# Shaping a minibinder against ribosomal protein uL14m

The target was the large ribosomal subunit protein uL14m from Protostomia, possibly a single domain of it.

Target sequence: MKLTRLRVVDNSTLGKQAMLDGKPPRCIQVYSKTGVGTIGDKVLVAIKGVKKKAVIVGVKGKKPTPMVPRFDSNNIVLIDDNGNPLGSRVLVPIPSVLRGRGEYNKLMSLCSRFV

Starting design: SSYEEERERAVKVLLKLLSKAKNGSEEAEEILIENQEEIVELVLDVLEAGDEKIVSEIKRKLKSVKKSTKNKKLKDILDFMLEIIEDYEESQSN

Computed backbone of the complex, before any changes:
């Protein structure tokens, strides 16, 4: 996942502009024990020349796995240093597994669809 | 490939700007500040290519300008780029 482009799926101004410029955020660091980003992991990204934190809300599936949704892209939601989403709405369905994690209650309040 | 040649040309331009900024060129400092987004993208491209010699040269020049510059904005930008490089290198050693 490191140095790969990630898709911003929130409506933040910073995220929209990066996607419109054709320069989606690039992953600098994955905050996980394995260094492999999964749903719910935090990442550090470079976006529009600055560092921002984000939460992984979709991971591109390469292999069909029963009962696990496959995503076409690696999706993120941008957050500030306090864990608050930068945008006000998430524009795509979000894995329902995240609803059981209290640390993402603010993020879940911005989501309308779950898979 | 044309992408590799373009990156190498951009690296040469970056290293020249850093050398001029080390020597006190305010014009070079302003160009570095105004193009922070493109320079961060270039640094990330160089890291992805895995050319340790180029990464080391860029890192050395960034540190040199950081020590000599009186421009606060530039110093913060150079710190930022160094942090990106060092975070990436640290993550590869784990």
């Amino acid at each position: 996942m490191k140095l790969t482009r990630l898709r911003v799926v929130d409506n933040s101004t910073l995220g929209k502009q990066a996607m419109l410029d054709g320069k989606p955020p690039r992953c600098i660091q994955v905050y996980s024990k394995t260094g492999v980003g999964t749903i719910g992991d935090k990442v550090l990204v470079a976006i529009k020349g600055v560092k921002k934190k984000a939460v992984i809300v979709g991971v591109k599936g390469k292999k069909p796995t029963p009962m696990v949704p496959r995503f076409d892209s690696n999706n993120i939601v941008l957050i500030d240093d306090n864990g608050n989403p930068l945008g006000s709405r998430v524009l795509v369905p979000i894995p329902s597994v995240l609803r059981g994690r209290g640390e993402y209650n603010k993020l879940m309040s911005l989501c309308s669809r779950f898979v | 490939s044309s992408y590799e040649e373009e990156r190498e040309r951009a690296v040469k331009v970056l290293l020249k700007l850093l050398s001029k900024a080390k020597n006190g060129s305010e014009e070079a400092e302003e160009i570095l500040i105004e193009n922070q987004e493109e320079i961060v993208e270039l640094v990330l491209d160089v890291l992805e290519a895995g050319d340790e010699k180029i990464v080391s040269e860029i890192k050395r020049k960034l540190k040199s300008v950081k020590k000599s510059t009186k421009n606060k904005k530039l110093k913060d930008i150079l710190d930022f780029m160094l942090e990106i490089i060092e975070d990436y290198e640290e993550s590869q050693s784990n």

This 94-residue minibinder rested on the target through helices 2 and 4. Along helix 2, Gln36, Glu37 and Val40 met the target's Lys48–Gly49 loop, Glu41, Asp45 and Glu48 formed salt bridges with its Arg26, and Leu44 lay against that same arginine. Along helix 4, the binder's Phe80, Ile84 and Tyr88 touched target Val50, Ile28 and Leu3 respectively, while Glu83 and Asp87 paired with target Lys51.

All structures and outcomes here were computed, and none was measured in a laboratory. Each mutant was built on the current lead, the best design up to that point, and compared with it.

## 1. Glutamine 36 to lysine

Changing binder glutamine 36 to lysine was predicted to diminish binding. Both side chains hydrogen-bonded to the backbone of target Gly49, but the binder's Val40 lost touch with that glycine, while its Ile84 reached target Lys51. Extra positive charge may have suited this lysine-rich surface poorly.

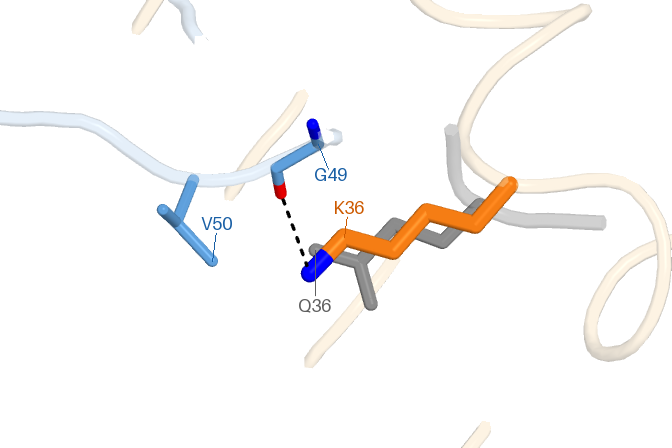
Glutamine 36 to lysine near target Gly49 and Val50, with the old side chain gray, the new one orange and target residues blue. In every panel, a dashed line is a polar contact in that particular model; the text goes by what most predictions agree on, which may be fewer bonds.

## 2. Phenylalanine 80 to tyrosine

Mutating phenylalanine 80 to tyrosine left the prediction about level. The binder's ring kept target Val50 but gave up Gly49 and Lys51, and binder Ser91 gained a hydrogen bond to the backbone of target Ile28. The added hydroxyl brought no evident benefit, so the starting design remained the current lead.

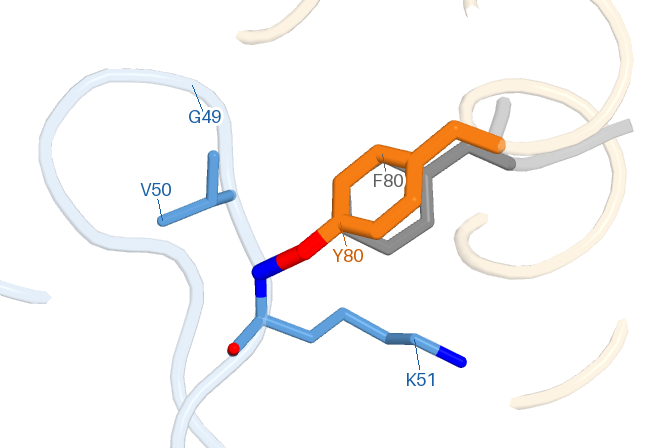
Phenylalanine 80 to tyrosine beside target Gly49, Val50 and Lys51.

## 3. Glutamate 37 to methionine

With glutamate 37 changed to methionine, the binder ranked far worse. The glutamate had lain against target Lys48 and Gly49, forming a salt bridge with the lysine despite the nearby negative charge of target Asp21. The mutant could not be placed reliably, leaving the cause uncertain.

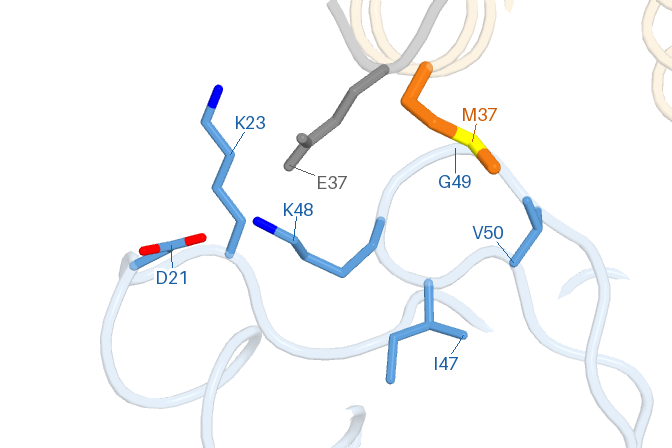
Glutamate 37 to methionine, overlaid on the earlier pose near target Asp21, Lys48 and Gly49.

## 4. Leucine 44 to tryptophan

Binder leucine 44 to tryptophan produced a large predicted loss. Leucine had rested against target Arg26, whereas the mutant found no dependable binding position. The double ring may have been too bulky for the space.

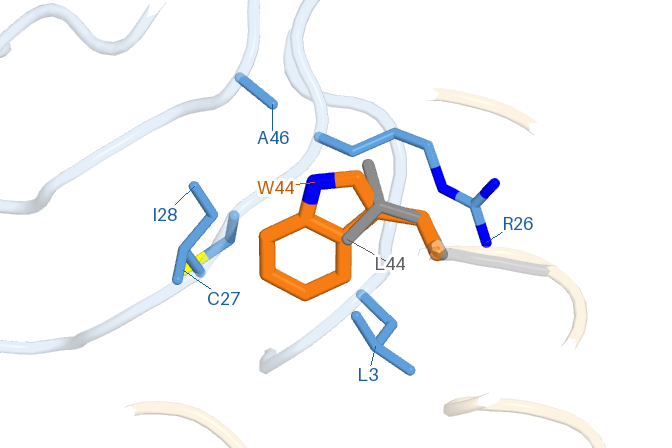
Leucine 44 to tryptophan, overlaid on the earlier pose near target Leu3, Arg26 and Ala46.

## 5. Aspartate 87 to valine

Aspartate 87 to valine came out ahead in the prediction and became the current lead. This helix 4 position traded its salt bridge with target Lys51 for contact with Ile28 and Gln29 on a target strand. The binder's Phe80 also reached target Ile28 and Ala46, although its Ser91 lost a backbone hydrogen bond to target Lys2. Removing a charge beside the greasy isoleucine plausibly let the helix settle better.

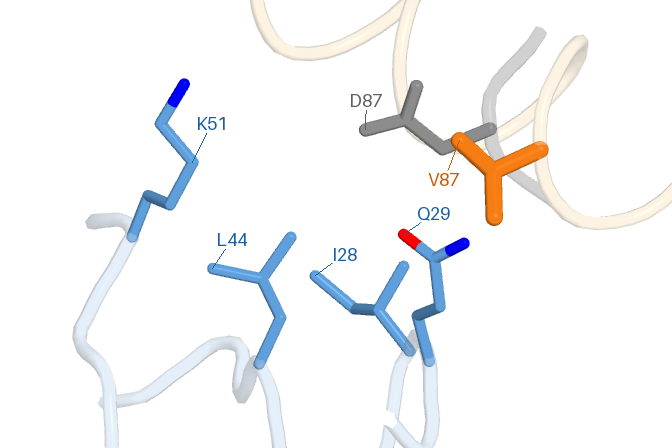
Aspartate 87 to valine beside target Ile28, Gln29 and Lys51.

## 6. Leucine 44 to aspartate

Predicted affinity was much lower after changing binder leucine 44 to aspartate. The aspartate formed salt bridges with target Arg5 and Arg26, but the binder shifted, and its Gln36 lost the hydrogen bond to target Gly49. New charge pairs apparently could not replace nonpolar packing here.

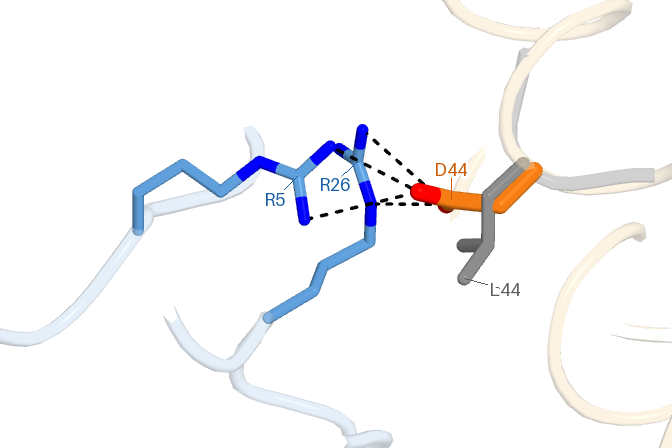
Leucine 44 to aspartate near target Arg5 and Arg26, with the old binder overlaid on the new pose.

## 7. Glutamate 48 to glutamine

Glutamate 48 to glutamine made little difference to the ranking and was not kept. The binder's salt bridge to target Arg26 became a hydrogen bond, and its contact with target Leu3 lapsed. A neutral polar partner seemed sufficient, perhaps because binder Asp45 still supplied charge.

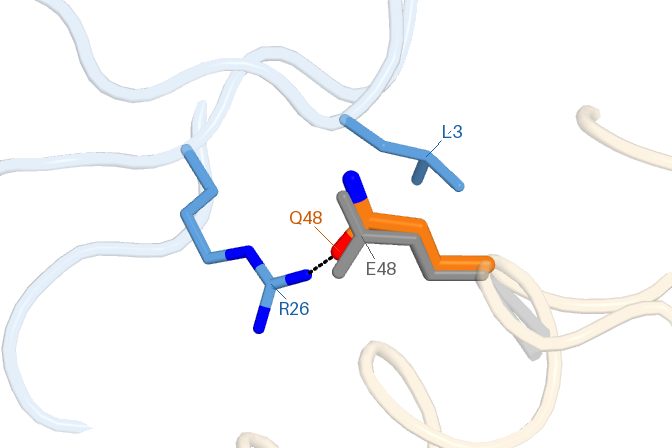
Glutamate 48 to glutamine beside target Leu3 and Arg26.

## 8. Valine 87 to alanine

When valine 87 was changed to alanine, the binder ranked about the same. Valine had sat against target Ile28 and Gln29, while alanine only grazed Lys2 and Ile28. The earlier gain therefore probably owed more to removing aspartate than to valine's bulk. Valine stayed.

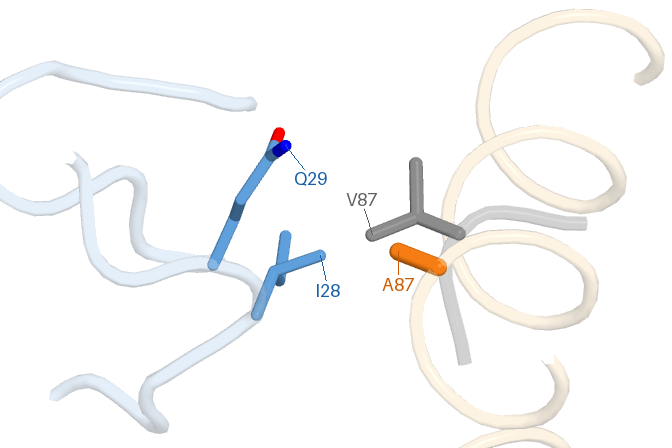
Valine 87 to alanine near target Ile28 and Gln29.

## 9. Isoleucine 84 to leucine

Isoleucine 84 to leucine came out behind in the prediction. Either residue touched target Ile28, but the neighboring binder Phe80 lost its contact with target Ala46. The isomers branch at different carbons, which may have altered how the nonpolar cluster fitted together.

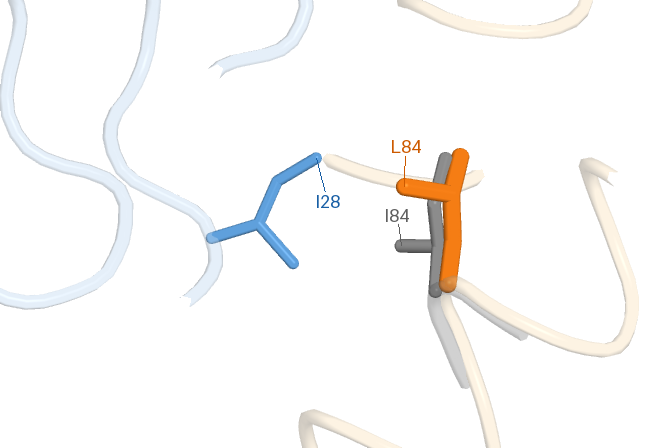
Isoleucine 84 to leucine against target Ile28.

## 10. Glutamate 37 to isoleucine

Changing glutamate 37 to isoleucine was predicted to diminish binding sharply. As with methionine, no trustworthy arrangement emerged to replace the one in which glutamate met target Lys48 and Gly49. A sizeable greasy side chain may fit badly beside this charged loop.

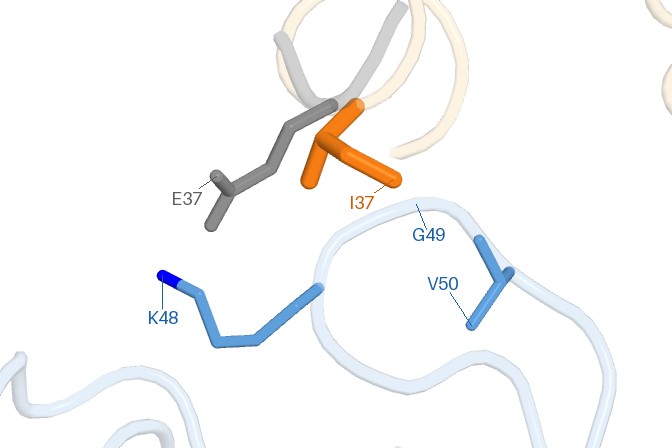
Glutamate 37 to isoleucine, overlaid on the earlier pose near target Lys48, Gly49 and Val50.

## 11. Leucine 47 to phenylalanine

The leucine 47 to phenylalanine mutant ranked worse. Both side chains merely brushed target Leu3, while binder Tyr88 and Ser91 lost their contacts with target Leu3 and Lys2, respectively. The larger ring may have disturbed the end of helix 4.

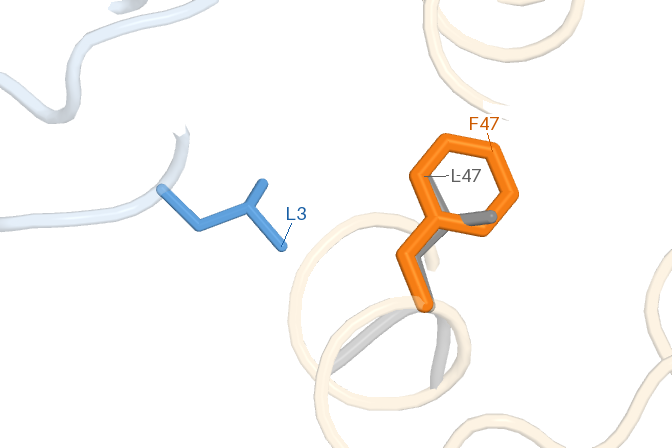
Leucine 47 to phenylalanine near target Leu3.

## 12. Leucine 44 to phenylalanine

Binder leucine 44 to phenylalanine was predicted to boost binding, and the mutation joined Val87 in the current lead. Where leucine had reached only target Arg26, the ring also met Leu3 and Ala46. Binder Leu47 now rested on target Leu3 as well, though binder Glu41 lost its salt bridge to Arg26. Phenylalanine seemed to fill a space that leucine underfilled and tryptophan overran.

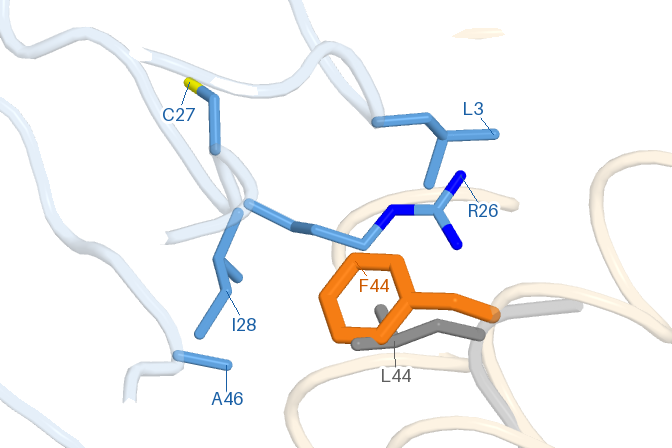
Leucine 44 to phenylalanine among target Leu3, Arg26 and Ala46.

## 13. Phenylalanine 80 to leucine

A predicted loss followed the change of phenylalanine 80 to leucine. The smaller side chain kept target Val50 and Lys51 but no longer reached Ile28 or Ala46. Since tyrosine had been tolerated earlier, this position appeared to prefer an aromatic ring.

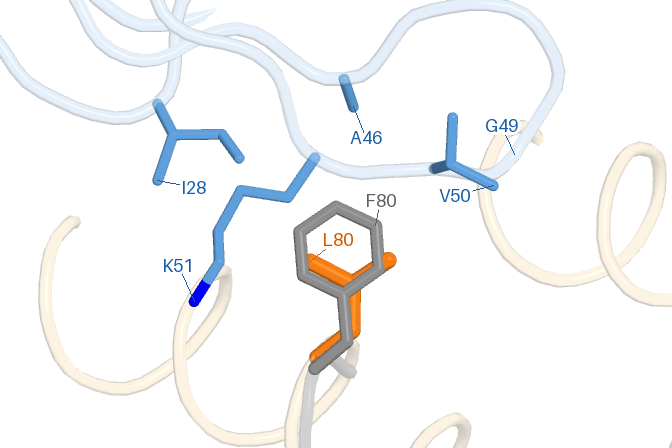
Phenylalanine 80 to leucine among target Ile28, Ala46, Val50 and Lys51.

## 14. Glutamate 38 to aspartate

Glutamate 38 to aspartate left predicted affinity essentially unchanged, and it was not adopted. Glutamate had made no lasting contact, whereas aspartate paired with target Lys23. Exposed salt bridges often add little, because water already stabilizes both charges.

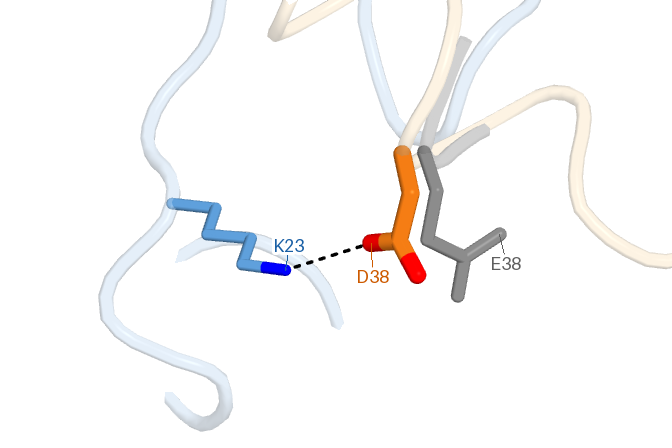
Glutamate 38 to aspartate near target Lys23.

## 15. Lysine 16 to leucine

The ranking hardly moved for lysine 16 to leucine. This position in the binder's helix 1 stayed clear of the target with either side chain, and lysine was retained.

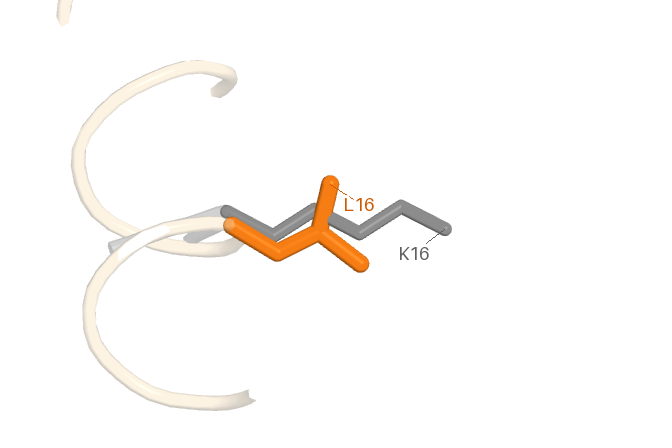
Lysine 16 to leucine, with no target residue close enough to draw.

## 16. Glutamate 37 to tyrosine

With glutamate 37 changed to tyrosine, predicted affinity was lower. Tyrosine hydrogen-bonded to target Asp21 and lay against Lys23 and Lys48, but gave up the Lys48 salt bridge and the Gly49 contact. Its bulk may have been awkward here, with the polar hydroxyl softening the penalty.

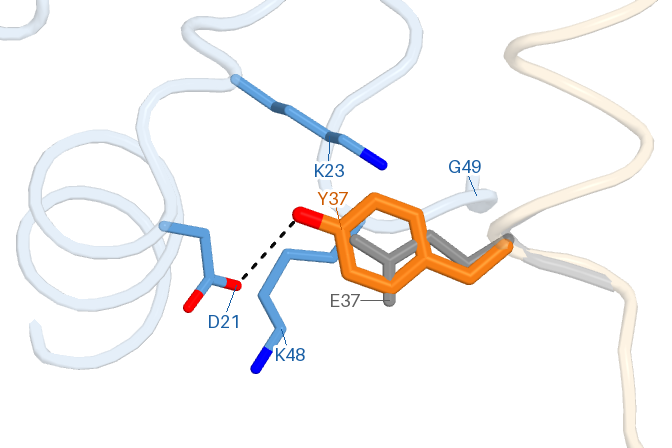
Glutamate 37 to tyrosine among target Asp21, Lys23, Lys48 and Gly49.

## 17. Glutamate 37 to alanine

Glutamate 37 to alanine came out about even in the prediction and was not carried forward. Alanine still touched target Lys48, with neither the salt bridge nor the like charge near target Asp21. Losing the bridge was thus unlikely to explain the other results at this position; large, mostly nonpolar replacements were the likelier problem.

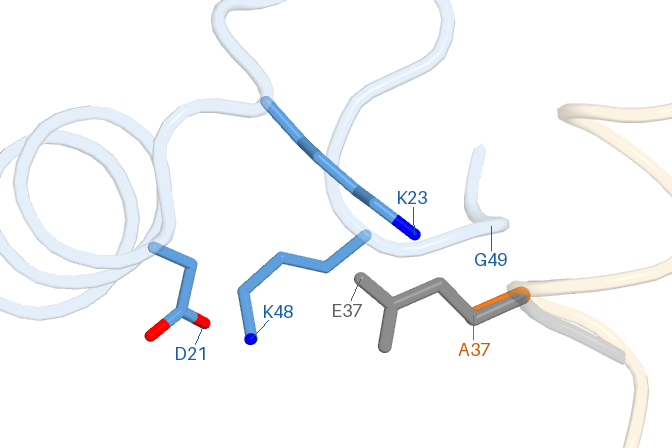
Glutamate 37 to alanine near target Asp21, Lys23, Lys48 and Gly49.

## What the target wanted

The best design was mutant 12, combining aspartate 87 to valine with leucine 44 to phenylalanine. It ranked far better than the start, and its interface was predicted with confidence.

Final design: SSYEEERERAVKVLLKLLSKAKNGSEEAEEILIENQEEIVELVFDVLEAGDEKIVSEIKRKLKSVKKSTKNKKLKDILDFMLEIIEVYEESQSN

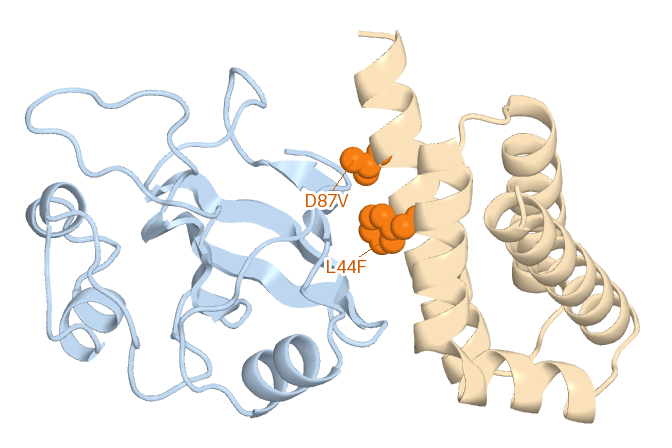
The final complex, with the target pale blue, the binder pale orange and the mutated side chains Phe44 and Val87 as orange spheres.

The predictions favored a closely fitted nonpolar center over target Leu3, Ile28, Ala46 and Val50. On the binder, that meant phenylalanine at 44, an aromatic ring at 80, isoleucine at 84, leucine at 47, and valine or alanine at 87.

Around it, they favored glutamine over lysine at binder position 36 and glutamate or alanine at 37, while 48 accepted glutamate or glutamine. Binder Glu41, Asp45 and Glu83 paired with target Arg5, Arg26 and Lys51 respectively, though these positions were never mutated.

The predictions argued against aspartate at binder positions 44 and 87, even when it formed salt bridges, against excess bulk at 44 and 47, and against large nonpolar or aromatic residues at 37.